# Tuning a minibinder against holo-[acyl-carrier-protein] synthase

The starting design was an 83-residue minibinder with no confidently modelled position on its target, bacterial holo-[acyl-carrier-protein] synthase. All structures and binding effects described here were computed, not measured.

Target sequence: MTNIKGIGTDIVEIDRFKEAIERKGKSLLDRLFTEKEQQYCNKFKDPTIHLAARFAAKESVAKALGKGFGKTLSFLDIEIINDDTGKPNVYLSKKVIKEFKNPEILISISHSKTHAIAFATYCSSHNFSA

Starting binder: GYESRSLLIDADDNHLIIVDAFRDPETGEIEAYAKLLNLDDPDADDEVVEFKIKGKDFRKAIRKVLEKAAKKDPKYKKVLEEV

Predicted structure:
């Protein structure tokens, strides 16, 4: 039986996120997103909406894991790529997989013209019951 | 679910401040985190400052974590004037 060990949610104001990207440019994108994520989002007419959604999703994952971003968890430890059906999938670095003992993470993303929201669940997969 | 706030604040040309705050739905306690992100070094380990408050006021929690962070790094002082 899989038990939920944590949940997280986050909401991001898209215009403020867009302003930060416009001022900081590639340096900020590289700090927050993998090359794959940037390439995927650049396929869309307005990549900023999809990048803001991924930022919200990474914040949600961090909250579900019970960690702030810092020494244990960085933005680049979490990669979010949509499959062919449009479902976002979470890929974690080897460091995070070891630290959290092979966690199972599910996310959901939604957005409007002004805000992106994300939700994440964290479940232990099999190594420990508690 | 957590109720939460996130802020993305410009510190200077090469630094961004991220503030996260969320409420524990069982205790009502707000946990706030401030992080100074160094844009010059994508591999840098960034120090996170944490503050917890029993109140229900996100604005107070965000201000308090920024005040605590400003004791460690003056870049946070400029942001306090904006919140």

Each variant was built from and compared with the template, the best design up to that point. Residues belong to the binder unless marked as the target's.

## The binder's loops and first two strands

Owing to D43E, the complex was predicted to change little. This loop mutation lengthened an acidic side chain, but neither version settled into a reliable pose. The template stayed.

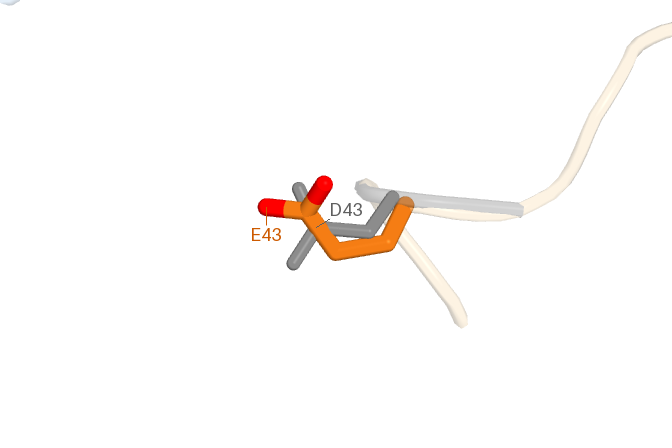
D43E, with no target residue near enough to draw; close-ups show old side chains in gray, new ones in orange and target residues in blue. Here and below, any dashes link polar atoms that lie close in one sampled model; the discussion ignores those that don't recur across predictions.

The predicted effect of D12Y/D20N on binding was detrimental. The pair removed a negative charge from each of the first two strands. With placement still uncertain, no contact could explain the decline, and both were dropped.

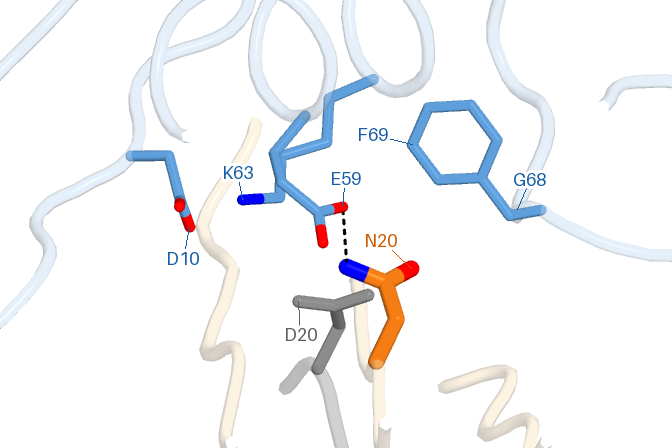
D20N with target D10, E59, K63, G68 and F69.

Next came Y2F/S4G/L16F/D20S, predicted to bind more tightly than the template. A defined pose emerged. G4, in the opening loop, made a backbone-to-backbone hydrogen bond with target I11. On the second strand, F16 lay against target A20, K24 and L28, while S20 grazed target E59 and K63. F2 had no consistent partner. Removing an acid near the target's glutamate may have helped, but the four were tested, and kept, together.

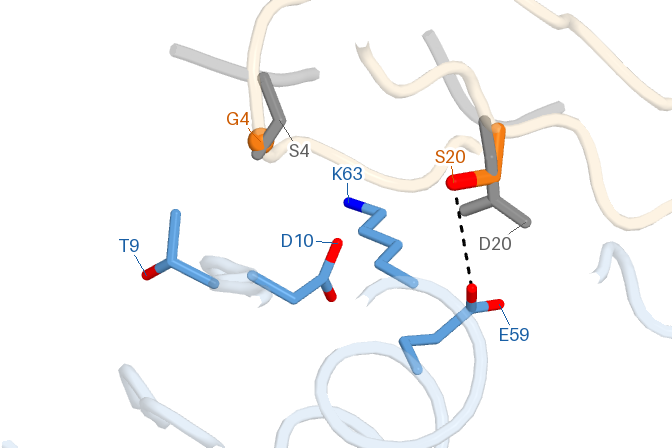
S4G and D20S with target T9, D10, E59 and K63.

With I9F, the modelled complex strengthened. Neither side chain at this first-strand position held a steady target contact, and L37 lost its packing against target R31, so the contacts did not explain the gain. F9 joined the template.

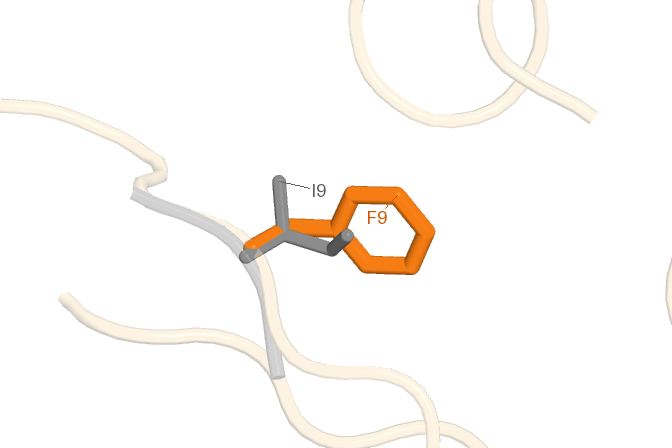
I9F, with no target residue close enough to be shown.

## The binder's sheet and the target's 59–75 stretch

D12S/Y33F/K35P/D41M had an unfavorable effect on predicted binding. S12 kept the backbone hydrogen bond to target K24, and M41 only brushed target R31, as before. On the third strand, F33 packed against target G68, where tyrosine had skimmed target F69. P35 held on to target F69 but gave up lysine's salt bridge to target E59 and its packing on target F75. S6 also lost its backbone bond to target I11. Proline, which lacks an amide hydrogen, may have distorted the sheet. The set was discarded.

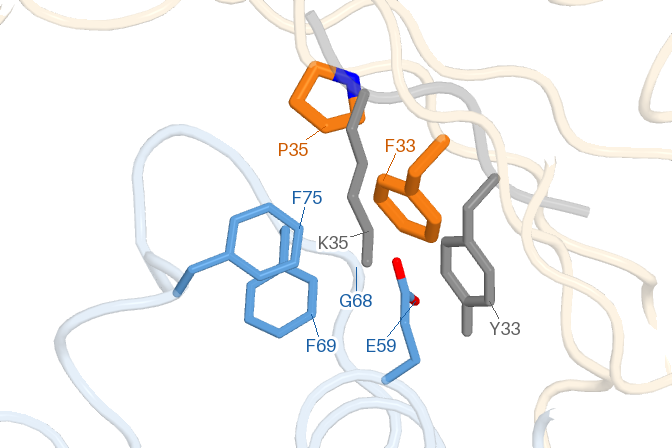
K35P and Y33F with target E59, G68, F69 and F75.

The R5E/F22E variant was expected to bind about as tightly as the template. Position 5 still rested on target I11, but its salt bridge with target E13 became a meeting of like charges. E22 leaned on target K63 as phenylalanine had, and L37 regained target R31. Gains and losses may have cancelled, and the template stood.

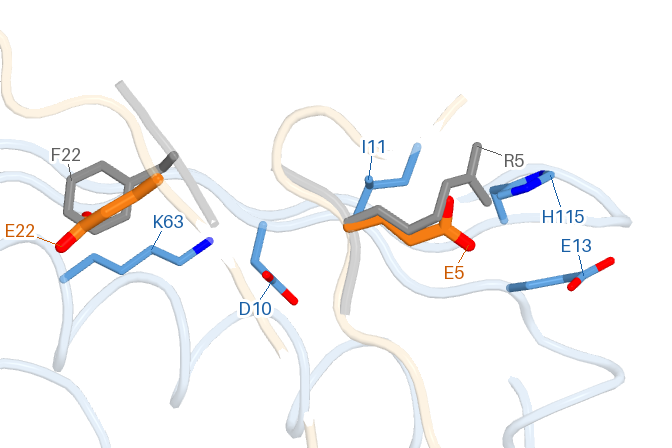
R5E and F22E with target D10, I11, E13 and K63.

Owing to A21L/Y33W, the predicted complex grew stronger. Position 21 went from a glancing contact with target K63 to a backbone hydrogen bond. W33 spread across target K63, K67 and G68, plausibly because a broad indole suits the hydrocarbon stems of lysines. Elsewhere, S20 gained a hydrogen bond to target E59, and F2 and F22 reached target I7 and G8, respectively, though R5 lost its hold on target I11 and E13. Both mutations were carried forward.

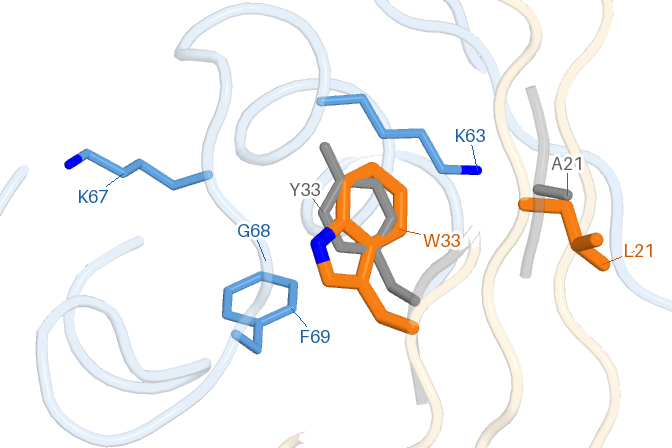
Y33W and A21L with target K63, K67, G68 and F69.

## The first strand and the target's hydrophobic patch

The computed effect of R5W/F9Y was detrimental. W5 packed on target I11, which arginine had only grazed, and Y9 remained at the fringe of target R16. These contacts gave no clear reason for the loss, and neither mutation was kept.

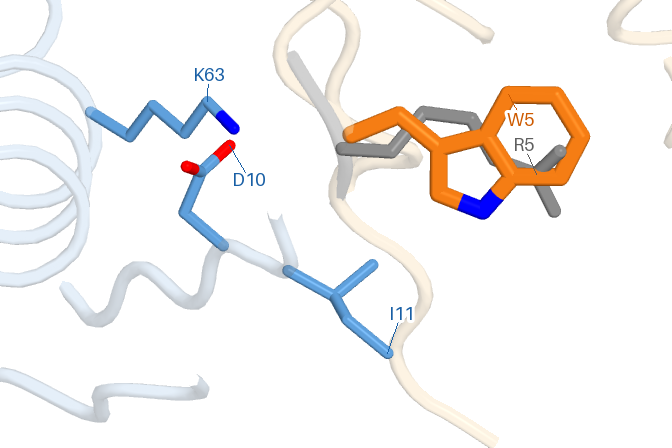
R5W with target D10, I11 and K63.

L8I/I18V/L21F/D46E was modelled as a far looser binder. I8 kept leucine's contacts, including target F17 and F55, and added packing on target R16. The shorter V18 still touched target F55 but no longer reached target F75. F21 preserved the backbone bond to target K63, while E46 retained the salt bridge to target R31 and added contacts with target S74 and F75. Those additions may not have made up for a poorer fit against the aromatic rings, though no single cause was isolated. The template remained.

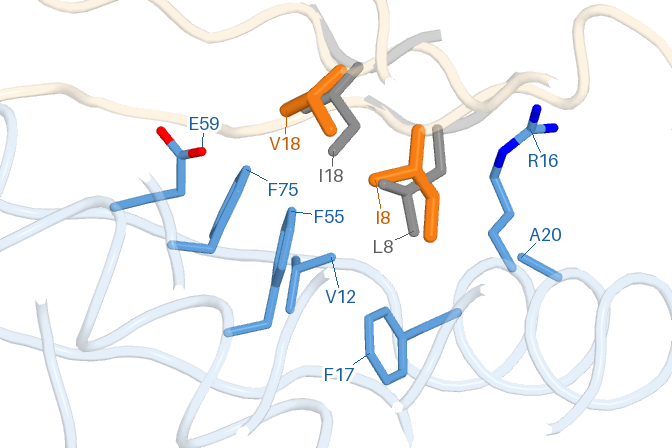
L8I and I18V with target V12, R16, F17, F55 and F75.

With F22A/L37W, the computed complex weakened sharply. A22 kept target K63 but lost target G8 and T9. W37 extended beyond target R31 to target L28, L32 and F75, while the salt bridge with target R31 shifted from D46 to D45 and K35 came off target F69. The larger ring may have pushed its neighbors out of place. The pair was set aside.

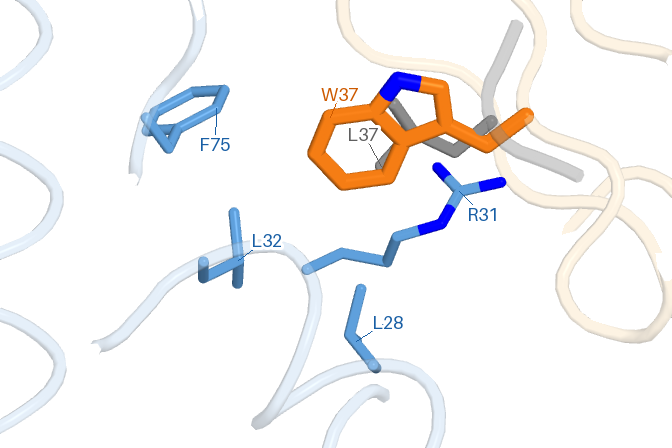
L37W with target L28, R31, L32 and F75.

The effect of S6V on predicted binding was strongly detrimental. Serine had hydrogen-bonded to target D10 through both side chain and backbone, and paired its backbone with target I11. Valine packed on target F55 and E59 but made none of those bonds, and G4's link to target I11 vanished too. A small hydroxyl-bearing residue apparently let the strands line up, whereas a branched, nonpolar one did not. Serine stayed.

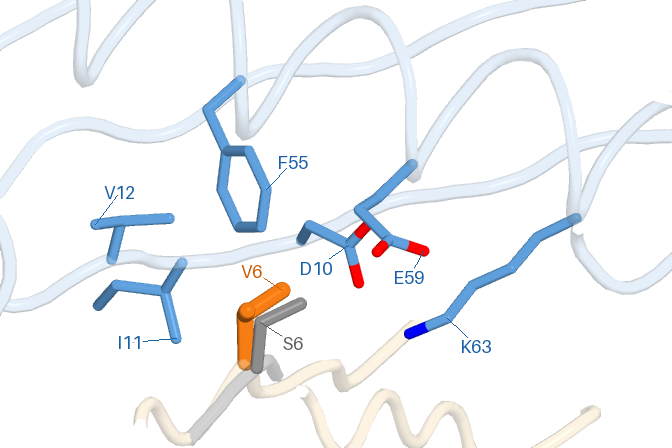
S6V with target D10, I11, V12, F55 and E59.

## The strand edge and its surroundings

For F22E/K35L, the prediction was a tighter binder than the template. E22 gave up target G8 and T9 but stayed against target K63, a reasonable neighbor for an acid. L35 surrendered the salt bridge to target E59 and kept packing on target F69, which suits a nonpolar side chain. G1 and G4 gained backbone bonds to target I7 and T9, respectively, while L8 lost one to target R16. F22E's earlier test involved another template and partner, so credit could not be divided. Both entered the template.

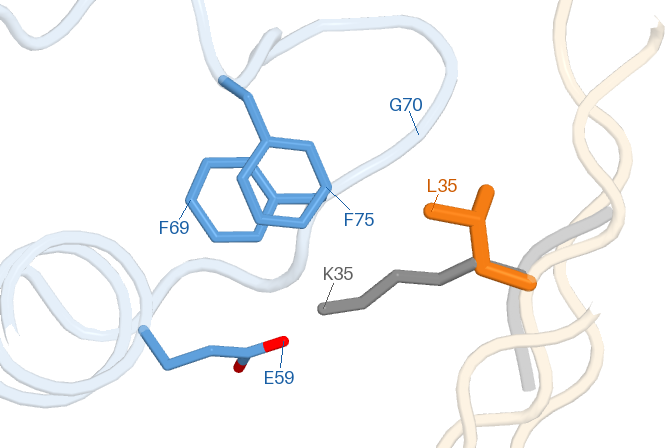
K35L with target E59, F69, G70 and F75.

Owing to E3L/I17V, the modelled complex held about as before. L3 added packing and a backbone bond at target T9, which glutamate had hardly reached, but R5 lost its backbone bond to target D10, perhaps an even trade. Position 17 had no steady target contact either way. Neither mutation was adopted.

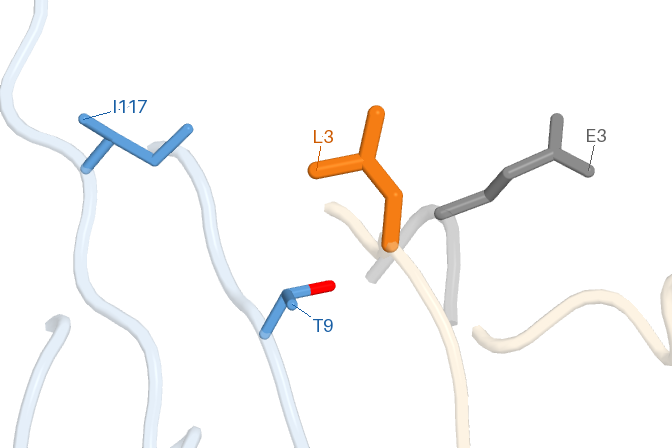
E3L with target T9 and I117.

## Along the target's helices

The predicted effect of D13E was neutral. Both loop residues hydrogen-bonded to target K24 through their backbone, which likely made the extra methylene unimportant. The template kept D13.

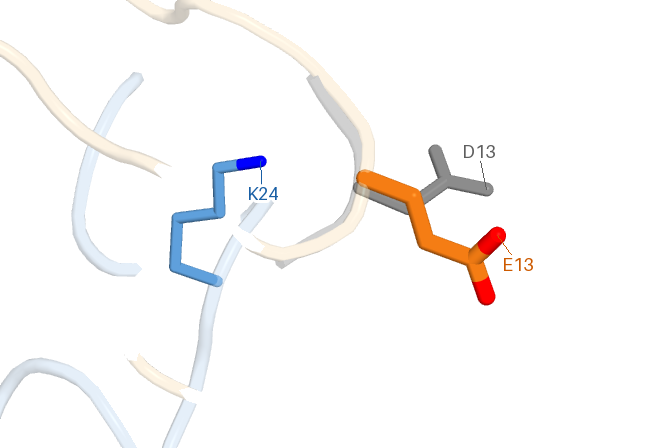
D13E with target K24.

S6L/D10L/F16L/D46G was predicted to bind far more loosely, and no longer had a credible pose. It removed the S6 hydroxyl, the salt bridges from D10 to target R23 and D46 to target R31, and the F16 ring beside target A20, K24 and L28. The result echoed the valine at position 6, though any of the four could have contributed. All were rejected.

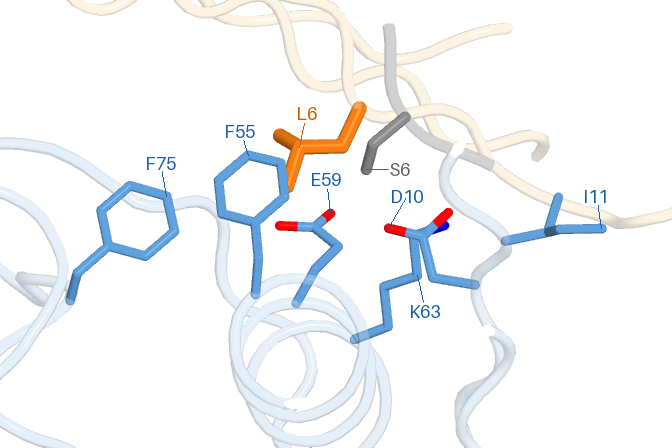
S6L with target D10, I11, F55, E59, K63 and F75.

With D10N, the predicted complex stayed about as strong. Asparagine still packed on target R23 and K24 without the salt bridge, while W33 gained a hydrogen bond to the backbone of target F69 and L35 reached target F75. The charge appeared dispensable, but the template was unchanged.

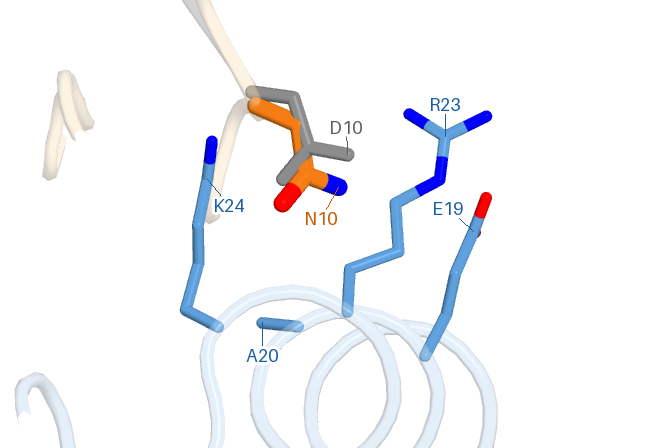
D10N with target E19, A20, R23 and K24.

The effect of R5A/L39S on computed binding was severely unfavorable. A5 lost the backbone bond to target D10. In its loop, L39 had covered target K24, S27 and L28, whereas serine reached only target S27. The backbone bonds from G1 to target I7 and G4 to target T9 also went, as did L8's packing on target F55. Shortening both side chains seemed to loosen the strand edge and helix contacts together, and the variant was dropped.

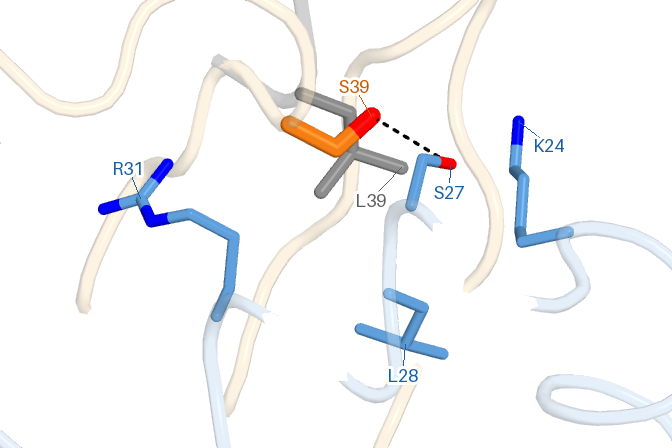
L39S with target K24, S27, L28 and R31.

## What this target wants

The best design was the F22E/K35L variant, which carried Y2F/S4G/I9F/L16F/D20S/A21L/F22E/Y33W/K35L relative to the start. It had a confidently modelled interface and far better predicted binding than the starting design.

Final binder: GFEGRSLLFDADDNHFIIVSLERDPETGEIEAWALLLNLDDPDADDEVVEFKIKGKDFRKAIRKVLEKAAKKDPKYKKVLEEV

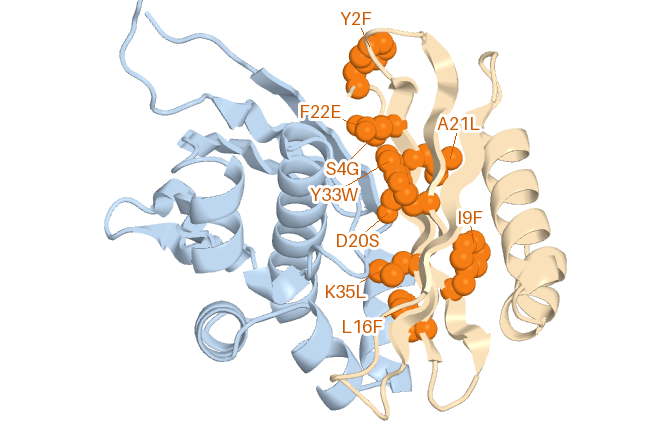
The final complex, with the target pale blue, the binder pale orange and side chains that differ from the start as orange spheres.

The predictions favored backbone pairing between G1, G4, R5 and S6 and the target strand from I7 to I11. Serine at position 6 was the clearest side-chain preference.

They also favored retaining nonpolar cover, mostly inferred from combined mutations: L8 on target V12, F17 and F55, I18 on target F55 and F75, F16 and L39 around target K24 and L28, L35 on target F69, and L37 on target R31. F9 and W33 arrived in improved variants, although neither held a firm target contact in the final model.

Polar support came from S20 at target E59, E22 and the L21 backbone at target K63, the D12 and D13 backbones at target K24, and D46 and the N38 backbone at target R31. D10's salt bridge to target R23 looked optional.

The predictions argued against branched hydrophobic residues at position 6 and, less conclusively, against proline at 35, tryptophan at 37 and shorter side chains at 18 or 39. Added contacts alone did not reliably improve predicted binding.